# A nanobody against the helical face of a Streptomyces gas vesicle protein

This site posed a problem of mixed chemistry. Its helices carried many acidic side chains, with arginines, leucines and alanine among them. A binder had to cover the nonpolar surface while pairing the nearby charges or leaving them in water.

The target was a gas vesicle protein from Streptomyces, possibly a single domain of it, and the binder was a 120-residue nanobody. All structures and outcomes here came from computational prediction, and none was tested by experiment.

Target sequence: MIGFVGWVLRRVVAEAERVYYDPATVQGELKALEEQLTSGLVDEAEFDRREDELLDRLAEVRRRNDGNGTA

Starting nanobody: QVQLQESGGGLVQPGGSLRLSCAASGSTDRIKIMGWYRQDPGKGRELVALITKRGVAWYAGSVKGRFTISRDNAKNTVYLEMSSLKPEDTAVYYCNAETLSGGGILEDFWGQGTQVTVSS

The two are predicted to dock like this:
Amino acid sequence: MIGFVGWVLRRVVAEAERVYYDPATVQGELKALEEQLTSGLVDEAEFDRREDELLDRLAEVRRRNDGNGTA
Amino acid sequence: QVQLQESGGGLVQPGGSLRLSCAASGSTDRIKIMGWYRQDPGKGRELVALITKRGVAWYAGSVKGRFTISRDNAKNTVYLEMSSLKPEDTAVYYCNAETLSGGGILEDFWGQGTQVTVSS
């Protein structure tokens, strides 16, 4: 059991990194942001800012996946 | 829809330079990400560089420090400045544009490709 806490922490960090750099995660956040705009929860200026941030993140995801990554 | 027209390819000696251009037309207000890919015959397509609307650029390791991507949003045009060219850079270079069509889904549009040949 000595390494169990370290093993758990490494798995949590690894899973968080996998989710962060998964293109599907960014696509889901873009969809949610679109729904916030159409529901009036954010205005167009805030939508544009957050959309651009998400697209910058998607570009980073693709760089990490070496261009031949997910479809 | 979006149409892409590349230009600037050609034959160049090793160590030389080329500037590729890609002009987008059609429904360009939805273009979010633009980039360049390249492909040798019989091989898979390789990402070379991409750039976001805010100018955040990313490069393949094989071209980093030699290629520069830039974008003119007013003209809906993306450029690839290629310097210190090597024979292994020989490929067909394809322009790519991605639009958001709703639901968080990016749709890809491709140019017809422009040949870059680096040979003595």

Residues are numbered sequentially along each chain, without an antibody numbering scheme. In the starting model, the binder's CDR1 met target Glu51 and Leu55, CDR2 lay along the helix from target Asp52 to Arg63, and CDR3 reached target Leu30, Glu34, Glu51, Leu58 and Arg62. Each mutant was made from the running best and compared with it.

## CDR3 from tip to base

The p.Gly102Arg mutant was a poorer predicted binder than the starting design. The binder's Gly102, at the tip of CDR3, had only grazed target Glu34. Arginine might have paired with that carboxylate, but the mutant could not be placed reliably on the target. The loop may have needed glycine's small size or backbone freedom.

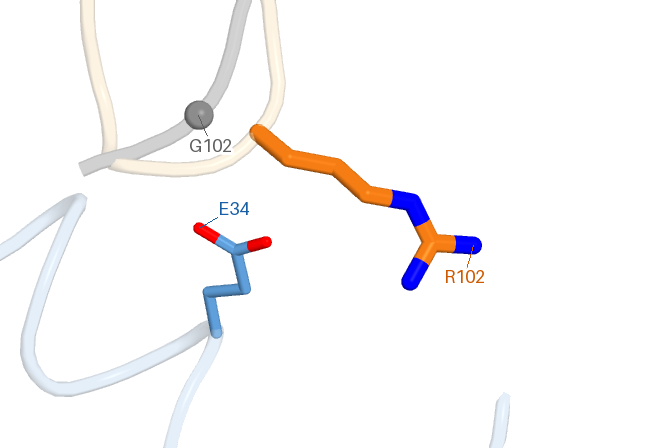
The p.Gly102Arg mutation near target Glu34, with the old side chain in gray, the new one in orange and target residues in blue. Only one of the repeated predictions is pictured each time, with dashes for its possible hydrogen bonds; the description keeps to bonds found in a majority of the models.

With p.Leu100Lys, also in CDR3, computed binding went down. The binder's Leu100 had rested against target Leu30 and Glu51, whereas the lysine mutant had no dependable docked arrangement. Placing a charge beside the target's leucine probably cost more than the neighboring glutamate could repay.

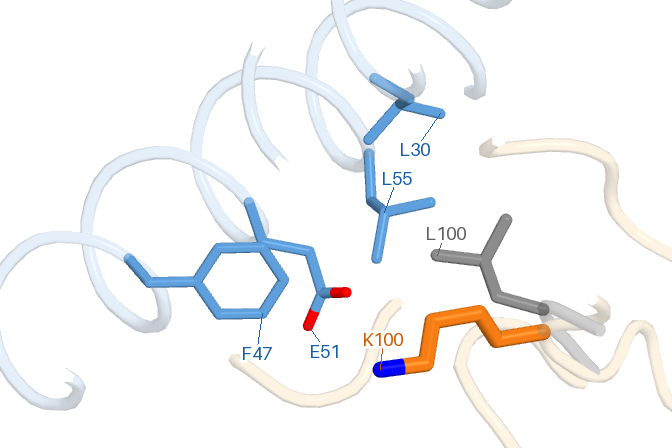
The p.Leu100Lys mutant laid onto the earlier design's pose, with target Leu30, Phe47, Glu51 and Leu55.

Predicted binding was greatly improved by p.Glu98Ile, which became the running best. At the base of CDR3, the binder's Glu98 had formed a salt bridge with target Arg62, and isoleucine lay against that arginine instead. The nanobody shifted, so that its Ile33 met target Leu58 and Ala59 and its framework Tyr37 hydrogen-bonded to target Asp66, while its Leu100 left target Glu51. Arginine has a hydrocarbon stem as well as a charged tip. Offering it a nonpolar neighbor, and removing an acid from beside an acidic target, plausibly allowed a better fit overall.

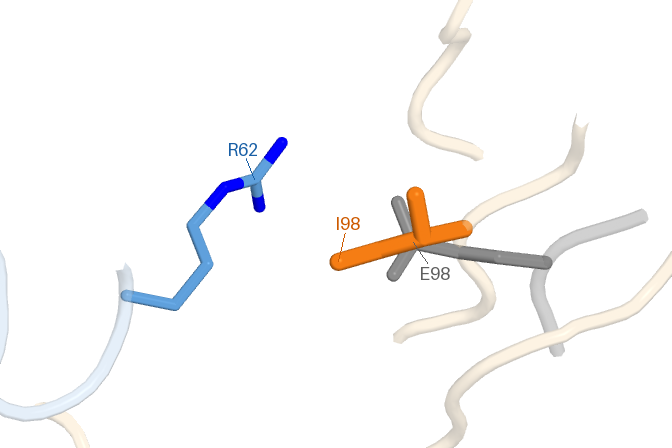
The p.Glu98Ile mutation beside target Arg62.

## CDR2 and CDR1 along the helix

The p.Thr52Ala mutation in CDR2 sent computed binding sharply down. The binder's Thr52 had hydrogen-bonded to target Asp56, which alanine, lacking a hydroxyl, scarcely reached. CDR3 also exchanged a backbone hydrogen bond from Gly103 to target Glu34 for one from Leu106 to target Gln27. The likeliest cause of the decline was the loss of a short donor suited to the aspartate.

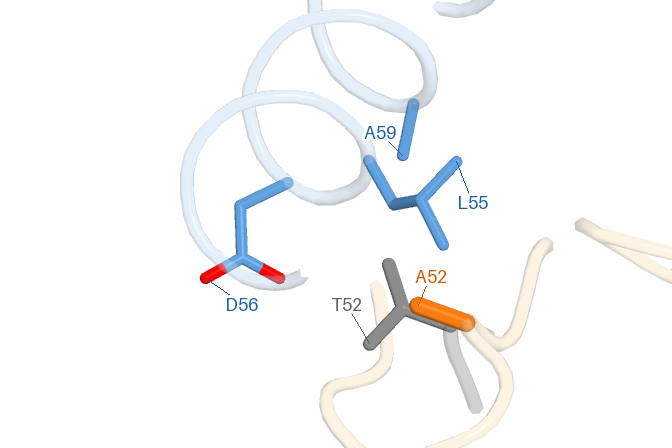
The p.Thr52Ala mutation with target Leu55, Asp56 and Ala59.

In CDR1, p.Ile33Pro gave a much poorer predicted binder. The binder's Ile33 had covered target Leu58 and Ala59, but proline made only glancing contact with target Leu55 and Leu58. New contacts from binder Ile98 to target Leu58 and from binder Leu100 to target Glu51 did not compensate. Proline probably left this nonpolar patch underfilled, and its ring may also have strained the backbone.

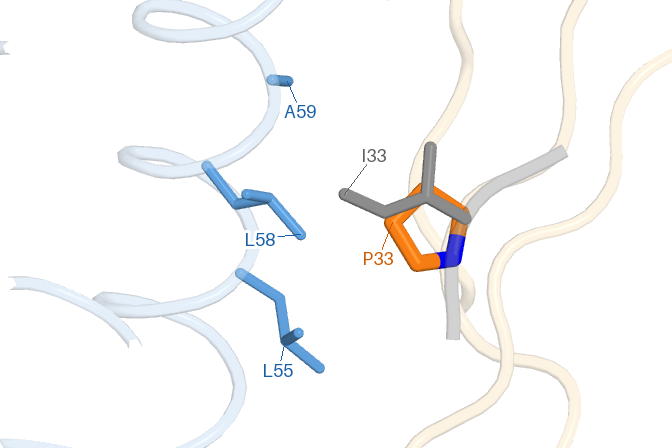
The p.Ile33Pro mutation facing target Leu55, Leu58 and Ala59.

Predicted binding was greatly reduced by p.Arg54Leu in CDR2. The binder's Arg54 had lain against target Asp52 and formed a salt bridge with target Asp56. Leucine kept the first contact but could not supply the second. Together with the Thr52 result, this suggested that the target's Asp56 needed polar partners. Trading a salt bridge for hydrocarbon had helped beside a target arginine, but the benefit did not extend to these short, acidic side chains.

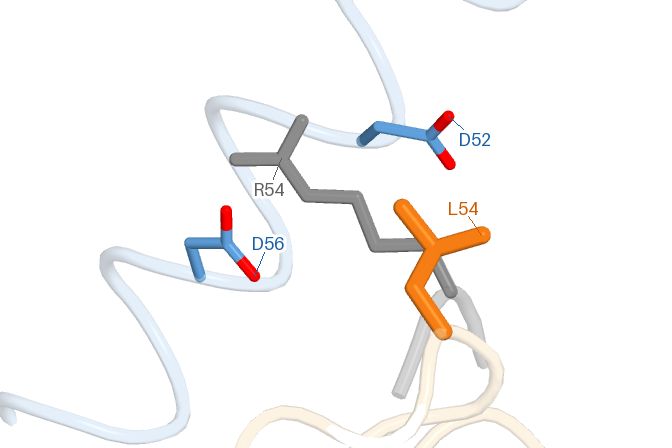
The p.Arg54Leu mutation beside target Asp52 and Asp56.

## The CDR3 rim and the CDR1 contact

The p.Ser101Thr mutation left predicted binding essentially unchanged. The binder's Ser101, in CDR3, had just brushed target Glu34, and threonine held no lasting contact. Backbone hydrogen bonds from binder Gly103 to target Glu34 and from binder Gly104 to target Gln27 gave way to one from binder Leu106 to target Gln27. That rearrangement apparently cost little.

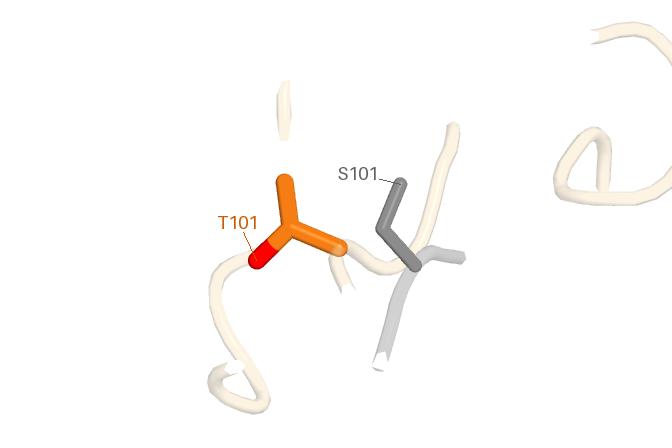
The p.Ser101Thr mutation, with no target residue close enough to be drawn.

Computed binding fell steeply with p.Ile33Tyr in CDR1. Where the binder's isoleucine had fitted against target Leu58 and Ala59, tyrosine yielded no trustworthy model of the complex. Its ring may have been too bulky for the space. Since proline had also fared badly, the position appeared to need a particular size and shape.

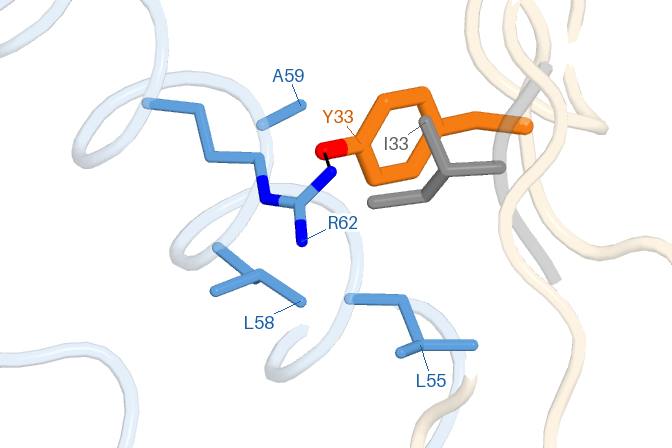
The p.Ile33Tyr mutation with target Leu55, Leu58, Ala59 and Arg62.

Back in CDR3, p.Ser101Gly made no real difference to predicted binding. The faint contact between binder Ser101 and target Glu34 disappeared with the side chain, which suggested that the serine hydroxyl had contributed little.

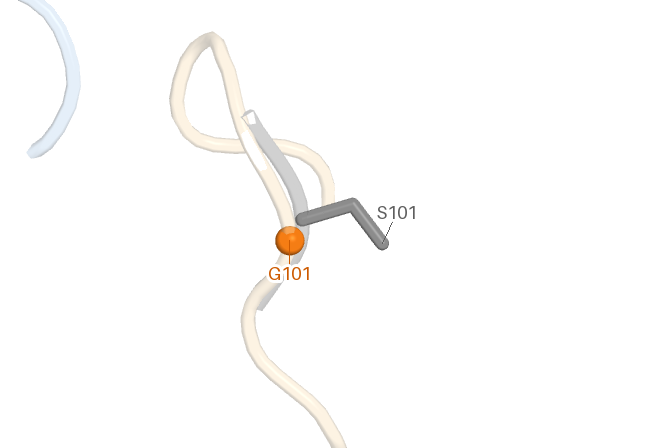
The p.Ser101Gly mutation, with no target residue within drawing distance.

Computed binding also held level with p.Ser101Glu. Unlike the serine, which had skimmed target Glu34, the binder's new glutamate made no consistent contact. An added acid might have been repelled by this target, but it probably pointed into solvent. Tolerance of threonine, glycine and glutamate placed binder position 101 outside the working interface.

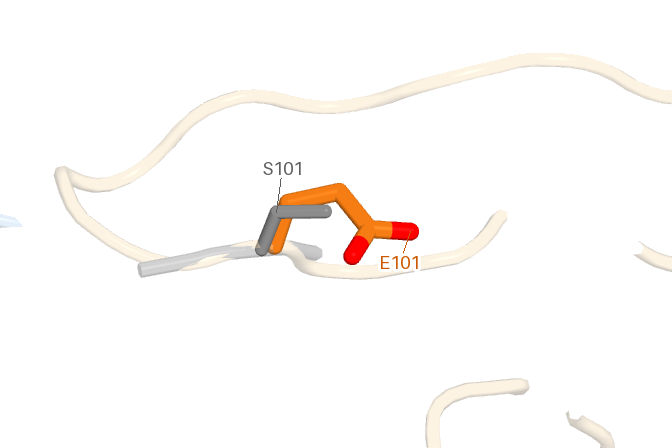
The p.Ser101Glu mutation, with no target residue near enough to show.

Farther along CDR3, p.Ile105Trp was neither a better nor a poorer predicted binder. The binder's Ile105 had lightly touched target Gln27, and tryptophan leaned on it more fully. The loop's backbone hydrogen bonds switched just as they had with p.Ser101Thr. Extra contact with a polar residue at the rim seemed to bring no net gain.

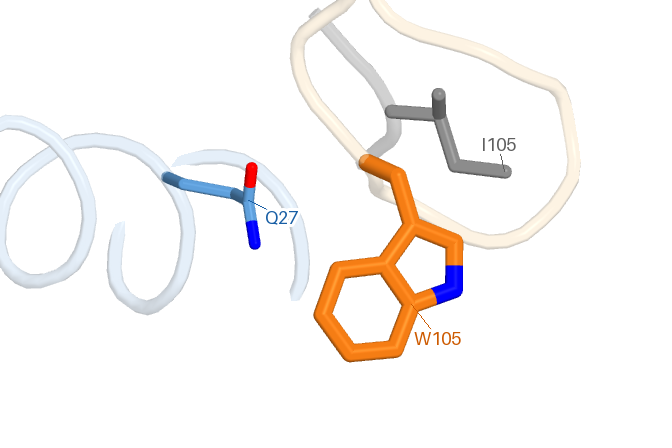
The p.Ile105Trp mutation beside target Gln27.

The p.Thr99Val mutant, changed near the base of CDR3, was a better predicted binder and became the running best. Neither threonine nor valine at this binder position held a steady contact with the target. Elsewhere, binder Arg30 gained a salt bridge with target Glu34, binder Leu100 settled against that glutamate, and binder Leu106 made a backbone hydrogen bond to target Gln27. The backbone bonds from binder Gly103 and Gly104 were lost, as was contact between binder Leu47 and target Arg63. Replacing a hydroxyl with a methyl may have altered how the loop sat, but the contacts did not establish a cause.

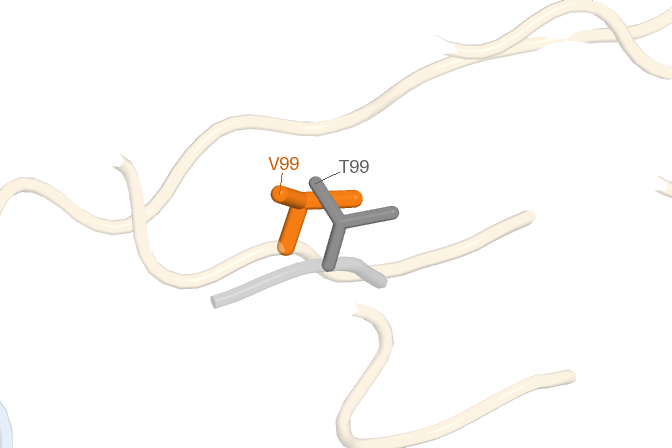
The p.Thr99Val mutation, with no target residue close enough to appear.

With p.Ile105Thr, predicted binding stayed about the same. Threonine, like the binder's isoleucine before it, only grazed target Gln27. This CDR3 position had now accepted both a large aromatic and a small polar residue, as expected of a mostly exposed side chain.

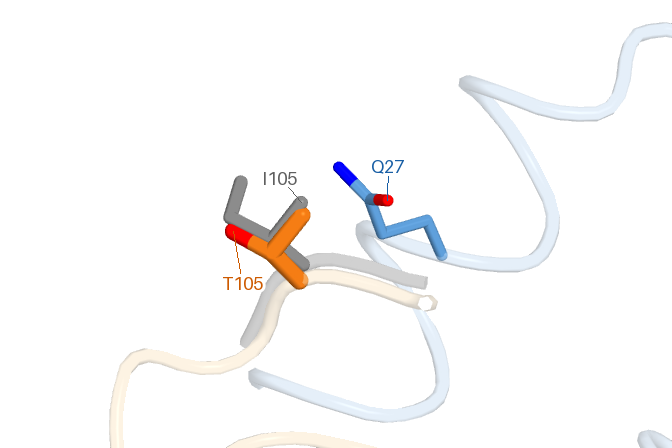
The p.Ile105Thr mutation near target Gln27.

## The helix from Leu58 to Asp66

The p.Trp58Asp mutation in CDR2 left computed binding about where it was. The binder's Trp58 had lain against target Arg63, and aspartate kept that contact while adding a salt bridge. Binder framework Leu47 gained contact with target Arg63 and a backbone-to-backbone hydrogen bond with target Asp66, and binder Thr52 again showed its hydrogen bond to target Asp56. Meanwhile, binder Leu100 left target Glu34 and binder Leu106 lost its bond to target Gln27. The large ring was apparently dispensable, but a charge pair in its place brought no net benefit.

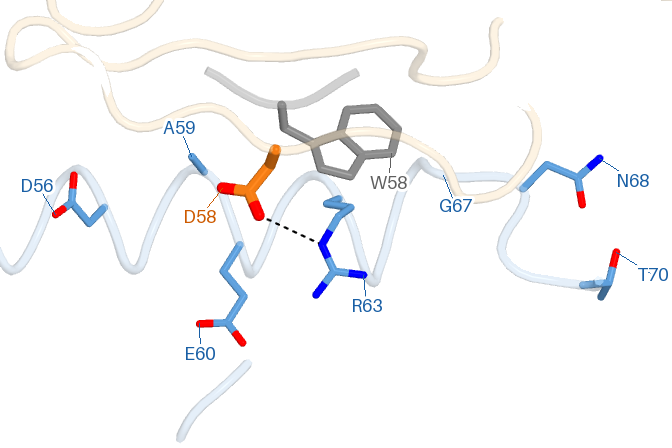
The p.Trp58Asp mutation with target Asp56, Ala59, Glu60, Arg63, Gly67, Asn68 and Thr70.

Predicted binding was reduced by p.Ile33Thr in CDR1. The binder's isoleucine had covered target Leu58 and Ala59, whereas threonine barely reached Leu58. A new backbone hydrogen bond between binder Leu47 and target Asp66 did not offset this. Threonine is branched like isoleucine but shorter and polar, so all the substitutions here pointed to a need for a medium-sized aliphatic side chain.

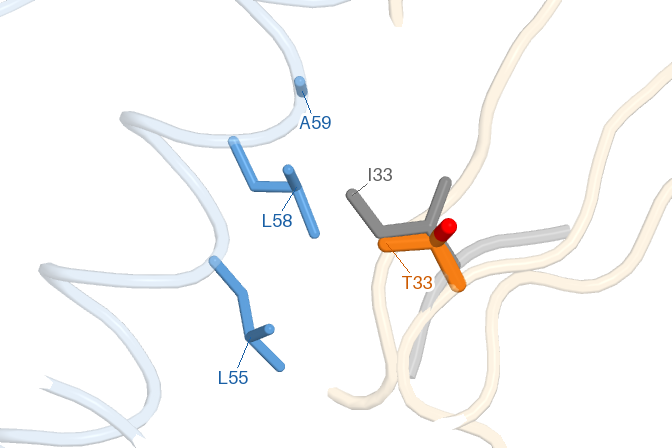
The p.Ile33Thr mutation facing target Leu55, Leu58 and Ala59.

Computed binding went up with p.Trp58Val in CDR2, and this mutant became the running best. The binder's tryptophan had contacted target Arg63, while valine touched both Arg63 and Ala59. Binder Leu47 moved off target Gly67 and onto target Arg62 and Arg63, forming the backbone hydrogen bond with target Asp66. Binder Arg30 lost its salt bridge to target Glu34, and binder Leu50 left target Ala59. A smaller residue may have let the framework approach more closely. Aspartate had allowed similar framework contacts without a gain, so valine's nonpolar contact with the target's Ala59 was a plausible part of the difference.

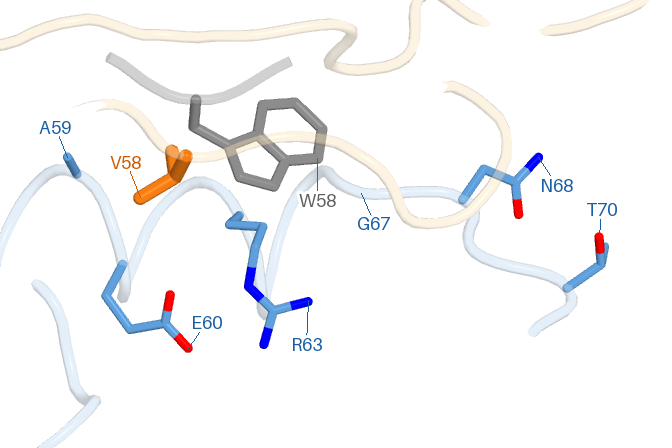
The p.Trp58Val mutation with target Ala59, Glu60, Arg63, Gly67, Asn68 and Thr70.

## The interface as a whole

The best design overall carried p.Trp58Val/p.Glu98Ile/p.Thr99Val. It was a far better predicted binder than the starting nanobody, and its interface was modelled with confidence.

Final nanobody: QVQLQESGGGLVQPGGSLRLSCAASGSTDRIKIMGWYRQDPGKGRELVALITKRGVAVYAGSVKGRFTISRDNAKNTVYLEMSSLKPEDTAVYYCNAIVLSGGGILEDFWGQGTQVTVSS

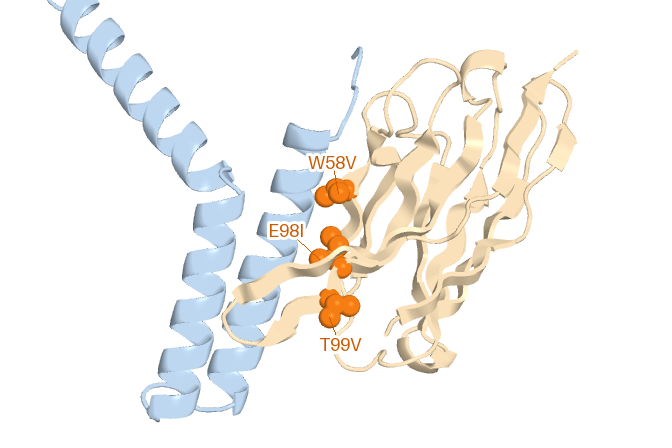
The whole final complex, with the target in pale blue, the binder in pale orange and the side chains that differ from the start as orange spheres.

The predictions favored a compact aliphatic core. Binder Ile33 covered target Leu55, Leu58 and Ala59, Ile98 lay against target Arg62, Val58 met target Ala59 and Arg63, and Leu100 met target Leu30. Valine was also preferred to threonine at binder position 99, apparently for indirect reasons.

Around that core, the predictions favored a hydroxyl at binder position 52 and a positive charge at 54, both serving target Asp56. Other polar contacts in the final model were never probed by mutation: binder Lys32 with target Glu51, Asp108 with target Arg62, Tyr37 and the Leu47 backbone with target Asp66, and Glu46 with target Asn68.

The changes to avoid were proline, tyrosine or threonine at binder position 33, lysine at 100, arginine at 102, and removal of either the Thr52 hydroxyl or the Arg54 charge. Binder positions 101 and 105 tolerated varied side chains but offered no predicted gain. Beside the target's arginines, at binder positions 58 and 98, branched nonpolar residues gave better computed binding than acidic ones.